Researcher: The target is a SnoaL-like domain-containing protein from Actinomycetes, and the binder is a 67-residue minibinder.

Target sequence: MRSTHLSRKAVATLVAAATVGAVAGFTPAATASAPSHGGATADARHTSPVTQERNKRVAVHVLKRLFEHGDLSAADRHIRPDYIQHNPNAADGTEALKDFVRFETARYPDLTYNVKRVLAQGNMVIVHGNVINEPGTRGVALVDMFRFDPKSGMIAEHWDILQDVPASTVNGNDMFGTVSHPRTNQPGPRWLTPFSQKVATKYFDTLLVDKNPDAVRYLAPEYYQHNPTIPNGSAGLREQFTSFFQQFPNLIVERKRVIAEGDMVAIHAHYRLSPEDRGQSVVDIFRVGRNGKIVEHWDVLQDVPATSANDNTMF

Starting binder: MTLSELDDALIEAYDKTDDPEDKARLARAIELLITVTIEYGDNNTSPIAIAVHEFAKNVAKEVLRKL

Folding the sequences together gives this model.
Amino acid sequence: MRSTHLSRKAVATLVAAATVGAVAGFTPAATASAPSHGGATADARHTSPVTQERNKRVAVHVLKRLFEHGDLSAADRHIRPDYIQHNPNAADGTEALKDFVRFETARYPDLTYNVKRVLAQGNMVIVHGNVINEPGTRGVALVDMFRFDPKSGMIAEHWDILQDVPASTVNGNDMFGTVSHPRTNQPGPRWLTPFSQKVATKYFDTLLVDKNPDAVRYLAPEYYQHNPTIPNGSAGLREQFTSFFQQFPNLIVERKRVIAEGDMVAIHAHYRLSPEDRGQSVVDIFRVGRNGKIVEHWDVLQDVPATSANDNTMF
Amino acid sequence: MTLSELDDALIEAYDKTDDPEDKARLARAIELLITVTIEYGDNNTSPIAIAVHEFAKNVAKEVLRKL
Repeated sequence: MRSTHLSRKAVATLVAAATVGAVAGFTPAATASAPSHGGATADARHTSPVTQERNKRVAVHVLKRLFEHGDLSAADRHIRPDYIQHNPNAADGTEALKDFVRFETARYPDLTYNVKRVLAQGNMVIVHGNVINEPGTRGVALVDMFRFDPKSGMIAEHWDILQDVPASTVNGNDMFGTVSHPRTNQPGPRWLTPFSQKVATKYFDTLLVDKNPDAVRYLAPEYYQHNPTIPNGSAGLREQFTSFFQQFPNLIVERKRVIAEGDMVAIHAHYRLSPEDRGQSVVDIFRVGRNGKIVEHWDVLQDVPATSANDNTMF
Repeated sequence: MTLSELDDALIEAYDKTDDPEDKARLARAIELLITVTIEYGDNNTSPIAIAVHEFAKNVAKEVLRKL
């Protein structure tokens, strides 16, 4: 676990340059898993809001039954035996998941999975949470993403990102709560989703795909920050991004998927400072205000390791 | 009924019913349970959390009885 400290320092540098949002990659034939018109099955495109709520509950139920209670039968009920795992520390399939859960619950019998927000779009669910391994510690910030098979209702694919919660922040916020009004961790109503997704992905692509610091115009002046190394507010960010892009002219950020619900938009991406960098798996979560400005940002960042227990990427 | 048994009942009811009205009722109950989970954690001593759990239980039982 200690092998990721150096890479986290590199992330802190990227984050201190205010890399809010991610850059979609320019990879050839990029058929990213991002929720886009292309590639979606008819079943995925027709997943109703009612089914999306059911999928949210399955995701939360499974996470809590497995990791808080060691109830391995929850995997059998809700996860395909052949599900695809993108966490580099576990193999594919429910048998590997059960082994990992046995190890974790034996080591951390009092673990709590504290859910902060849950978004669903299409067949995808994202859970943003704080896992407290031992009572009284700060624990881990994490994102769990799930793809549901619309025919069976079973979990078919899983990604996660885990980051230690630091002792202090430069913004005075924790990594999880909502500061902007209304002060709720719940996403707004679903009819806002197309508007919010458009604003957040336009900001993301303009800033990081185009490396264009003028994208700061999409941020509210009071822009609340939950990345521990970035101050609140949008003042000065244009200059910081300009300097950052000059320092890292070969920056590549590839958008992998988007999960948006209401006023909240989560973007999963691969950040690399250069083509040679293994980089980081990052989820950025944005809240979009009614005036079309981004008002709040959370993220979770994890280094991509040299090796993996599965044949998949973290993406 | 434990929270785990309630979750199992709601998900089962949702997956088995073909009635869109009942699916919508179940989804509303599930949405409220997610809200309670976020705002109150697993602590069910809040009167709102207790009321939501009771509502969700009644919806699950009504739908499952029809099946």

Where do they meet?

Modeller: The binder's first two helices lie against a largely positive helical surface of the target, including Arg54, Arg57, His61, Lys64 and Arg77. The site extends to the target's strand around Lys116 and loop around Asn185. Every structure and outcome here is a prediction, with no binding measurements behind it.

Researcher: Take the starting binder as the reference, to be replaced whenever a design beats it. What does mutating its isoleucine 30 to methionine do?

Modeller: Predicted affinity increases greatly. Ile30 rests against target Arg57, while Met30 reaches Arg54 too. A longer, flexible side chain probably fits better along the nonpolar stems of these arginines. Binder Leu33 also gains contact with target Arg57, and Ile34 with target Val60. This becomes the reference.

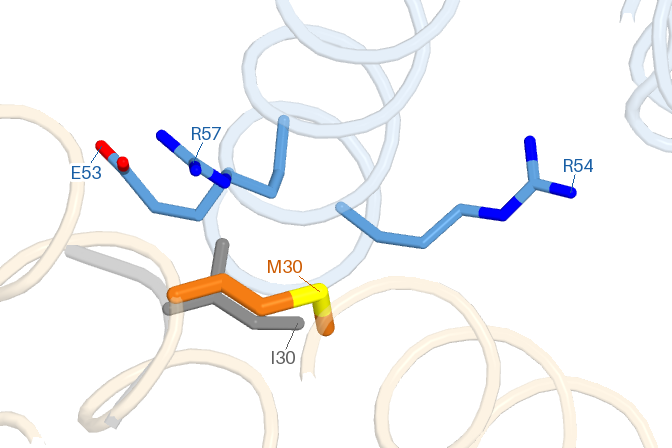
Isoleucine 30 to methionine near target Glu53, Arg54 and Arg57, with the old side chain gray, the new one orange and target residues blue. The close-ups each come from a single predicted structure, whose polar contacts are dashed; only those that persist from model to model count as bonds in the text.

Researcher: And alanine 27 to aspartate, in the second helix?

Modeller: That is predicted to be strongly deleterious. Ala27 sits against target Val50. Aspartate keeps that contact and adds target Glu53, so it plausibly suffers from placing a negative charge beside both a hydrophobic group and another acid. Ala27 stays.

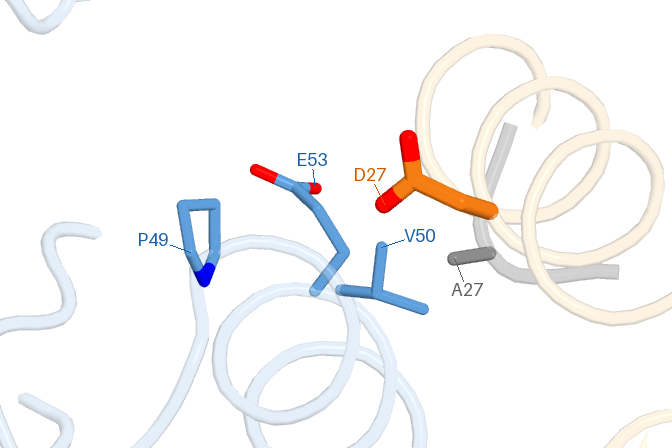
Alanine 27 to aspartate, with target Pro49, Val50 and Glu53.

Researcher: What about alanine 27 to tyrosine?

Modeller: It is far inferior by the score and is dropped. The ring touches target Pro49, Val50 and Glu53 and hydrogen-bonds to Arg190, so added contacts alone are not enough. With both larger residues faring badly, I infer that this position suits a small side chain.

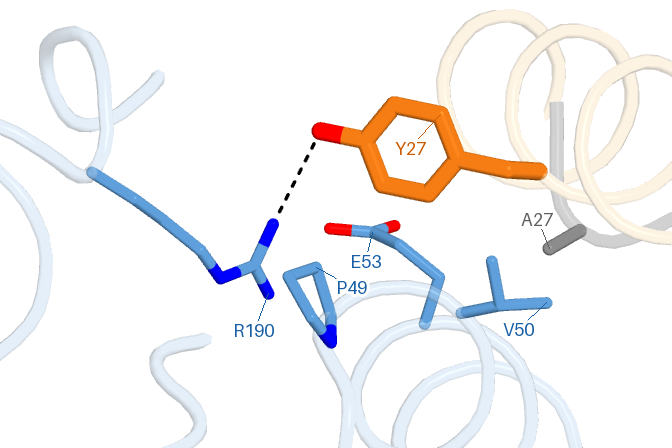
Alanine 27 to tyrosine, with target Pro49, Val50, Glu53 and Arg190.

Researcher: In the first helix, how does tyrosine 14 to phenylalanine fare?

Modeller: It is expected to help. Tyr14 lies against target Val50 and Arg54 and hydrogen-bonds to Thr51. Phenylalanine gives up the hydrogen bonding but nestles against all three, suggesting that the ring matters more than the hydroxyl. Phe14 joins Met30 in the reference.

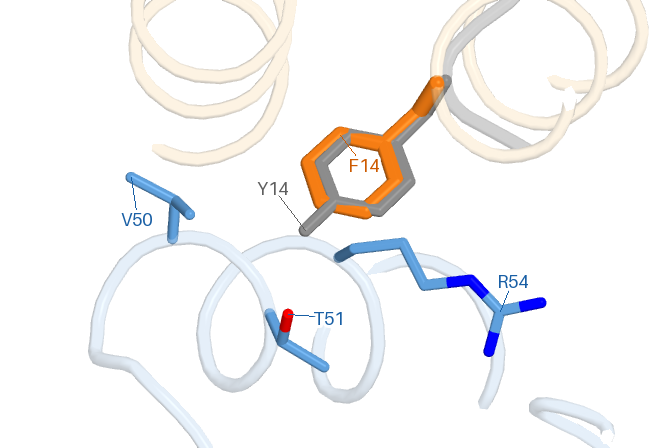
Tyrosine 14 to phenylalanine, with target Val50, Thr51 and Arg54.

Researcher: And its neighbour, aspartate 15 to phenylalanine?

Modeller: That is expected to hurt badly. Asp15 forms a salt bridge with target Arg54, which phenylalanine cannot replace. No reliable bound arrangement emerges, so the lost charge pair is only a likely explanation. The reference keeps Asp15.

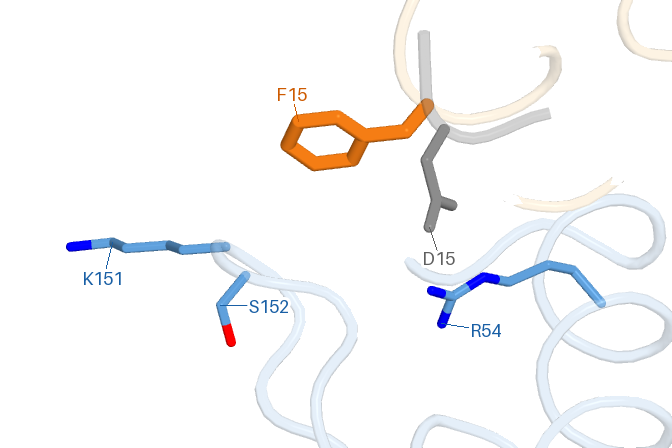
Aspartate 15 to phenylalanine, with target Arg54, Lys151 and Ser152.

Researcher: Suppose we combine serine 4 to isoleucine, glutamate 31 to aspartate and aspartate 42 to serine?

Modeller: The design is expected to be a weaker binder and is set aside. Ile4 still touches target Arg65 but loses serine's hydrogen bond. Asp31 leaves a negative charge beside target Glu53. Ser42 gives up a salt bridge to target Lys64, though it also removes a like charge near Glu68. Their separate effects are unknown.

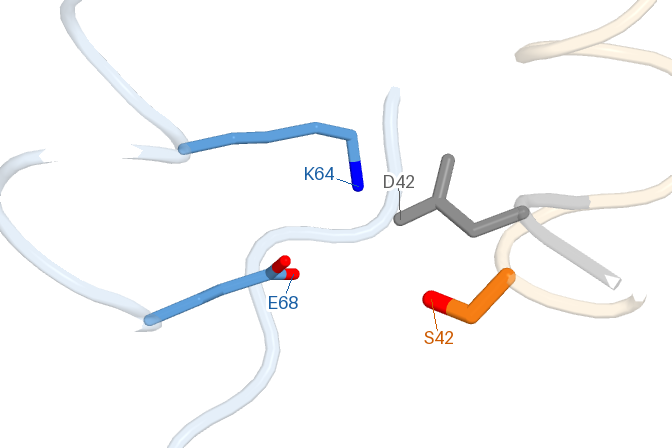
Aspartate 42 to serine, with target Lys64 and Glu68.

Researcher: What happens with aspartate 7 to leucine?

Modeller: Predicted affinity decreases sharply. Asp7 makes a salt bridge with target Arg57 and a hydrogen bond with His61. Leucine touches both but supplies neither bond, and several second-helix contacts disappear. The position seems to need a polar group, and Asp7 remains.

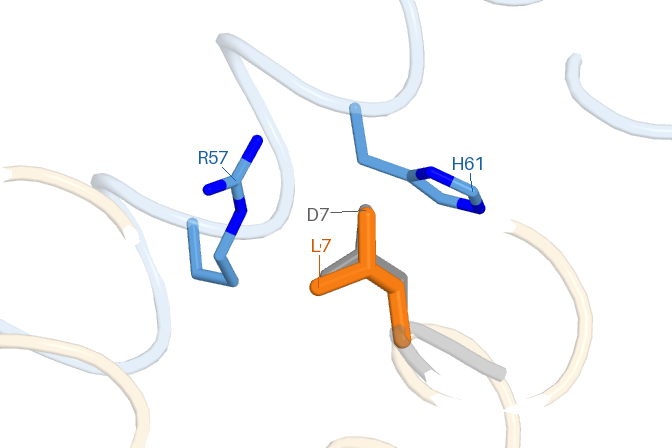
Aspartate 7 to leucine, with target Arg57 and His61.

Researcher: How about serine 4 to valine, lysine 23 to leucine and isoleucine 38 to threonine?

Modeller: Together they are predicted to be highly deleterious. Val4 loses the hydrogen bond to target Arg65, and position 23 goes from grazing target Val50 to touching Arg45. Thr38 keeps isoleucine's contacts with target Val115 and Lys116, adding hydrogen bonds to Asn185 and Gln186. However, binder Thr37 loses its hydrogen bond to target Arg57. No single cause stands out, and none of the three is kept.

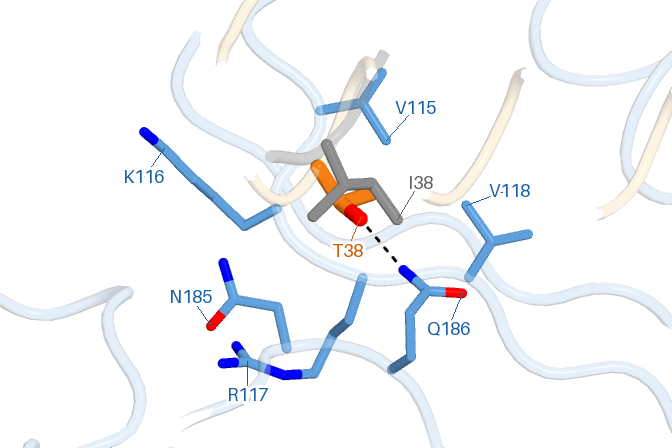
Isoleucine 38 to threonine, with target Val115, Lys116, Arg117, Val118, Asn185 and Gln186.

Researcher: And aspartate 7 to asparagine, aspartate 15 to glutamate and glutamate 31 to arginine?

Modeller: The combination is predicted to be about neutral, so the reference stands. Asn7 trades the salt bridge with target Arg57 for a hydrogen bond and loses the bond to His61. Glu15 preserves the bridge to target Arg54. Arg31 pairs with target Glu53 and Glu261 but also approaches the positive Lys56 and Arg190. Gains and losses may cancel.

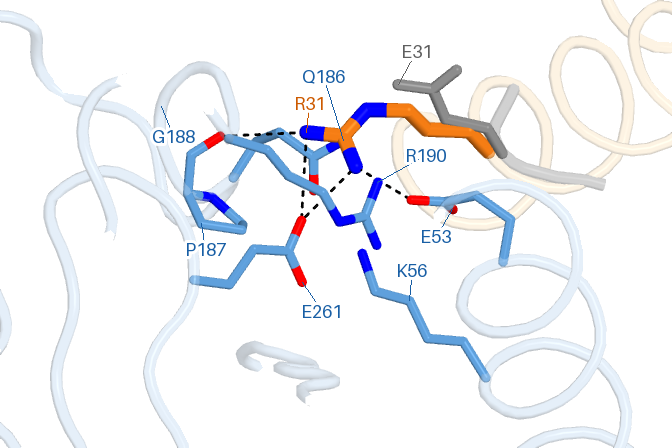
Glutamate 31 to arginine, with target Glu53, Lys56, Gln186, Pro187, Gly188, Arg190 and Glu261.

Researcher: What of phenylalanine 14 to tyrosine, aspartate 15 to glutamine and glutamate 39 to methionine?

Modeller: That design is expected to be a much weaker binder and is discarded. Tyr14 hydrogen-bonds to target Thr51 again, undoing an earlier favourable mutation. Uncharged Gln15 only brushes target Arg54, losing the salt bridge. Glu39 just skims the target loop around Asn185, and methionine finds no lasting partner. The changes at 14 and 15 could both contribute.

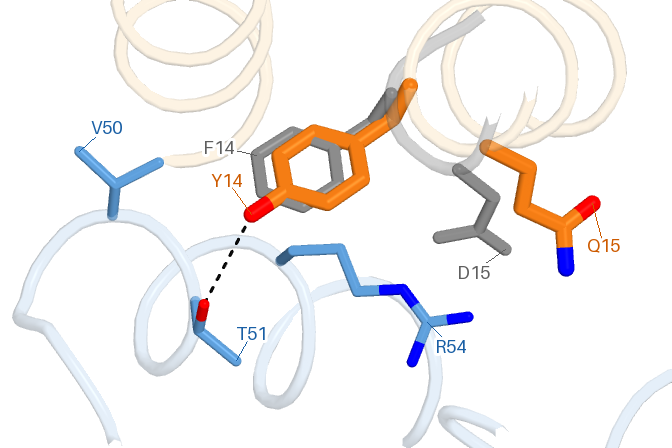
Phenylalanine 14 to tyrosine and aspartate 15 to glutamine, with target Val50, Thr51 and Arg54.

Researcher: What does alanine 27 to tyrosine do now that the reference has Phe14?

Modeller: Again, predicted affinity falls steeply. The ring reaches beyond target Val50 to Pro49, Glu53 and Arg190 as before, while binder Leu33 and Thr37 lose contacts with target Arg57. Its bulk may disturb how the second helix sits. Alanine is retained.

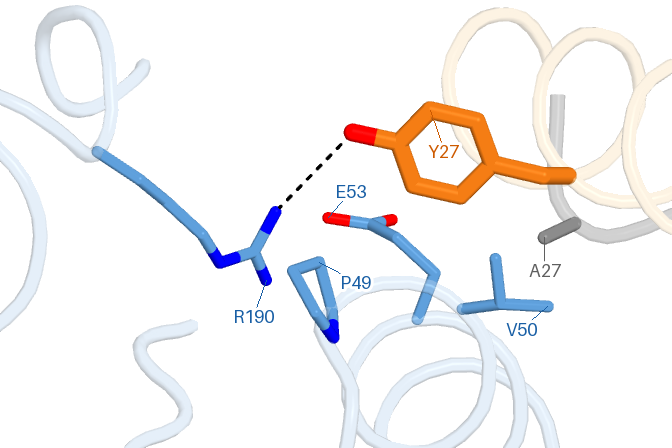
Alanine 27 to tyrosine in the Phe14 binder, with target Pro49, Val50, Glu53 and Arg190.

Researcher: Consider phenylalanine 14 to tyrosine, glutamate 31 to isoleucine and isoleucine 34 to tyrosine.

Modeller: This is far inferior by the score and goes no further. In the reference, Glu31 touches target Glu53, and Ile34 fits against target Lys56, Arg57 and Val60. A ring at 34 might crowd that space, but the binder's placement is too uncertain to read new contacts.

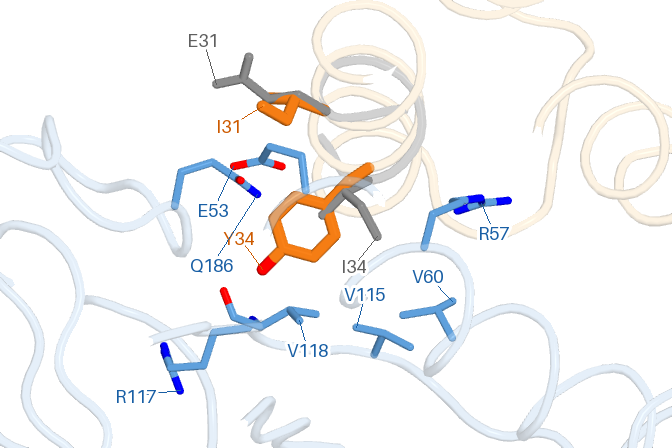
Isoleucine 34 to tyrosine and glutamate 31 to isoleucine, laid onto the reference pose, with target Glu53, Arg57, Val60, Val115, Arg117, Val118 and Gln186.

Researcher: And phenylalanine 14 to tyrosine, methionine 30 to tyrosine and isoleucine 38 to tryptophan?

Modeller: They are expected to hurt severely. The binder docks differently: Tyr14 moves toward target Ser48, Tyr30 leaves the two arginines for target Val50 and Glu53, and Trp38 leaves the strand for target residues including His181, Pro187 and Asp263. The larger side chains may not fit the original arrangement. The reference is unchanged.

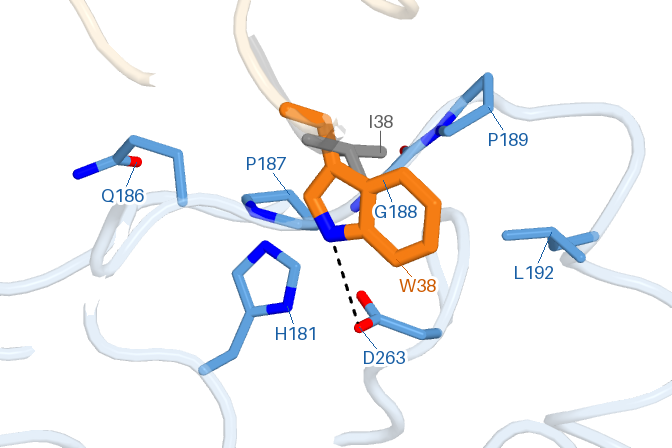
Isoleucine 38 to tryptophan, with the old binder laid onto the new pose, near target His181, Gln186, Pro187, Gly188, Pro189, Leu192 and Asp263.

Researcher: How do serine 4 to alanine, isoleucine 34 to threonine and histidine 53 to asparagine fare?

Modeller: The set is predicted to be beneficial and enters the reference. Ala4 touches target Arg65 without the hydrogen bond. Thr34 exchanges isoleucine's packing for glancing contact with target Arg57 and Val118. Binder position 53, in the third helix, has no persistent target contact before or after. These contacts do not explain the gain, and no one mutation can be credited.

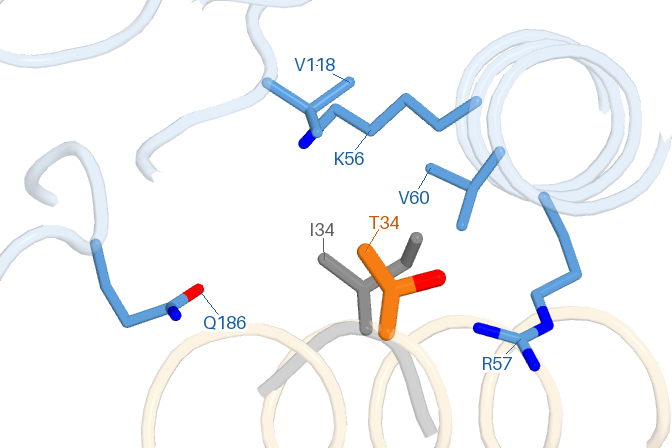
Isoleucine 34 to threonine, with target Lys56, Arg57, Val60, Val118 and Gln186.

Researcher: From there, what about alanine 4 to glutamate, phenylalanine 14 to tyrosine and threonine 34 to alanine?

Modeller: Predicted affinity decreases greatly, so these are left behind. The binder shifts: Glu4 leaves target Arg65 for a salt bridge with Arg77, Tyr14 slides toward target Ser48 and Pro49, and Ala34 makes only faint contacts. Binder Asp7 and Asp8 both lose their hydrogen bonds to target His61, which may outweigh the new bridge.

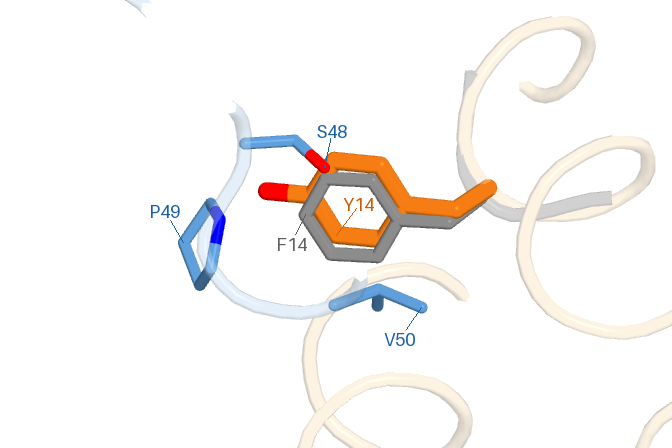
Phenylalanine 14 to tyrosine, with the old binder laid onto the new pose, near target Ser48, Pro49 and Val50.

Researcher: And glutamate 31 to glutamine?

Modeller: It is predicted to be essentially neutral and is not adopted. Glutamine keeps the contact with target Glu53 while removing the like charge, which suggests that this repulsion costs little.

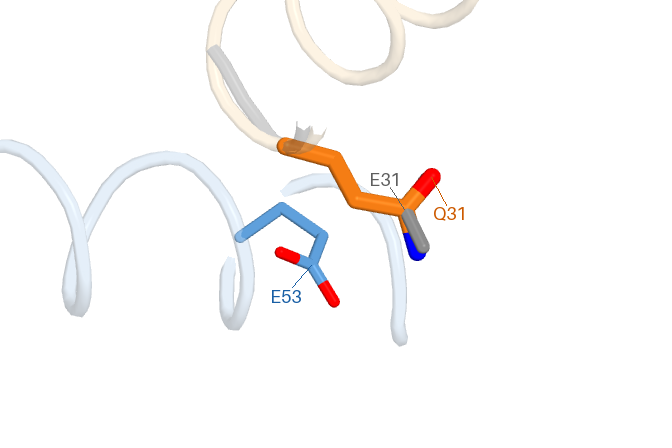
Glutamate 31 to glutamine, with target Glu53.

Researcher: Which design is best overall?

Modeller: The one carrying Ala4, Phe14, Met30, Thr34 and Asn53. It is far superior to the start by the score, with a confidently predicted interface.

Its sequence: MTLAELDDALIEAFDKTDDPEDKARLARAMELLTTVTIEYGDNNTSPIAIAVNEFAKNVAKEVLRKL

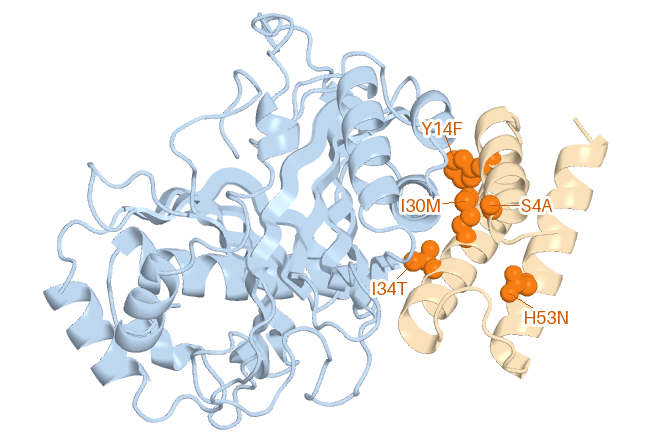
The whole final complex, with the target pale blue, the binder pale orange and side chains that differ from the start as orange spheres.

Researcher: So what does this target want from a binder?

Modeller: The predictions favour acidic side chains along the first helix: Asp7 facing target Arg57 and His61, Asp8 facing target His61 and Arg77, and an acid at 15 facing target Arg54. They also favour well-fitted nonpolar groups: phenylalanine at 14 and a small alanine at 27 against target Val50, and methionine at 30 along target Arg54 and Arg57. Binder Ile11, Thr37, Ile38 and Asp42 add contacts, though none is varied alone, and position 31 appears tolerant.

The predictions argue against hydrophobic replacements at 7 or 15 and against bulk or negative charge at 27. Large rings at 30, 34 and 38 also look unfavourable, although that evidence comes only from combined mutations.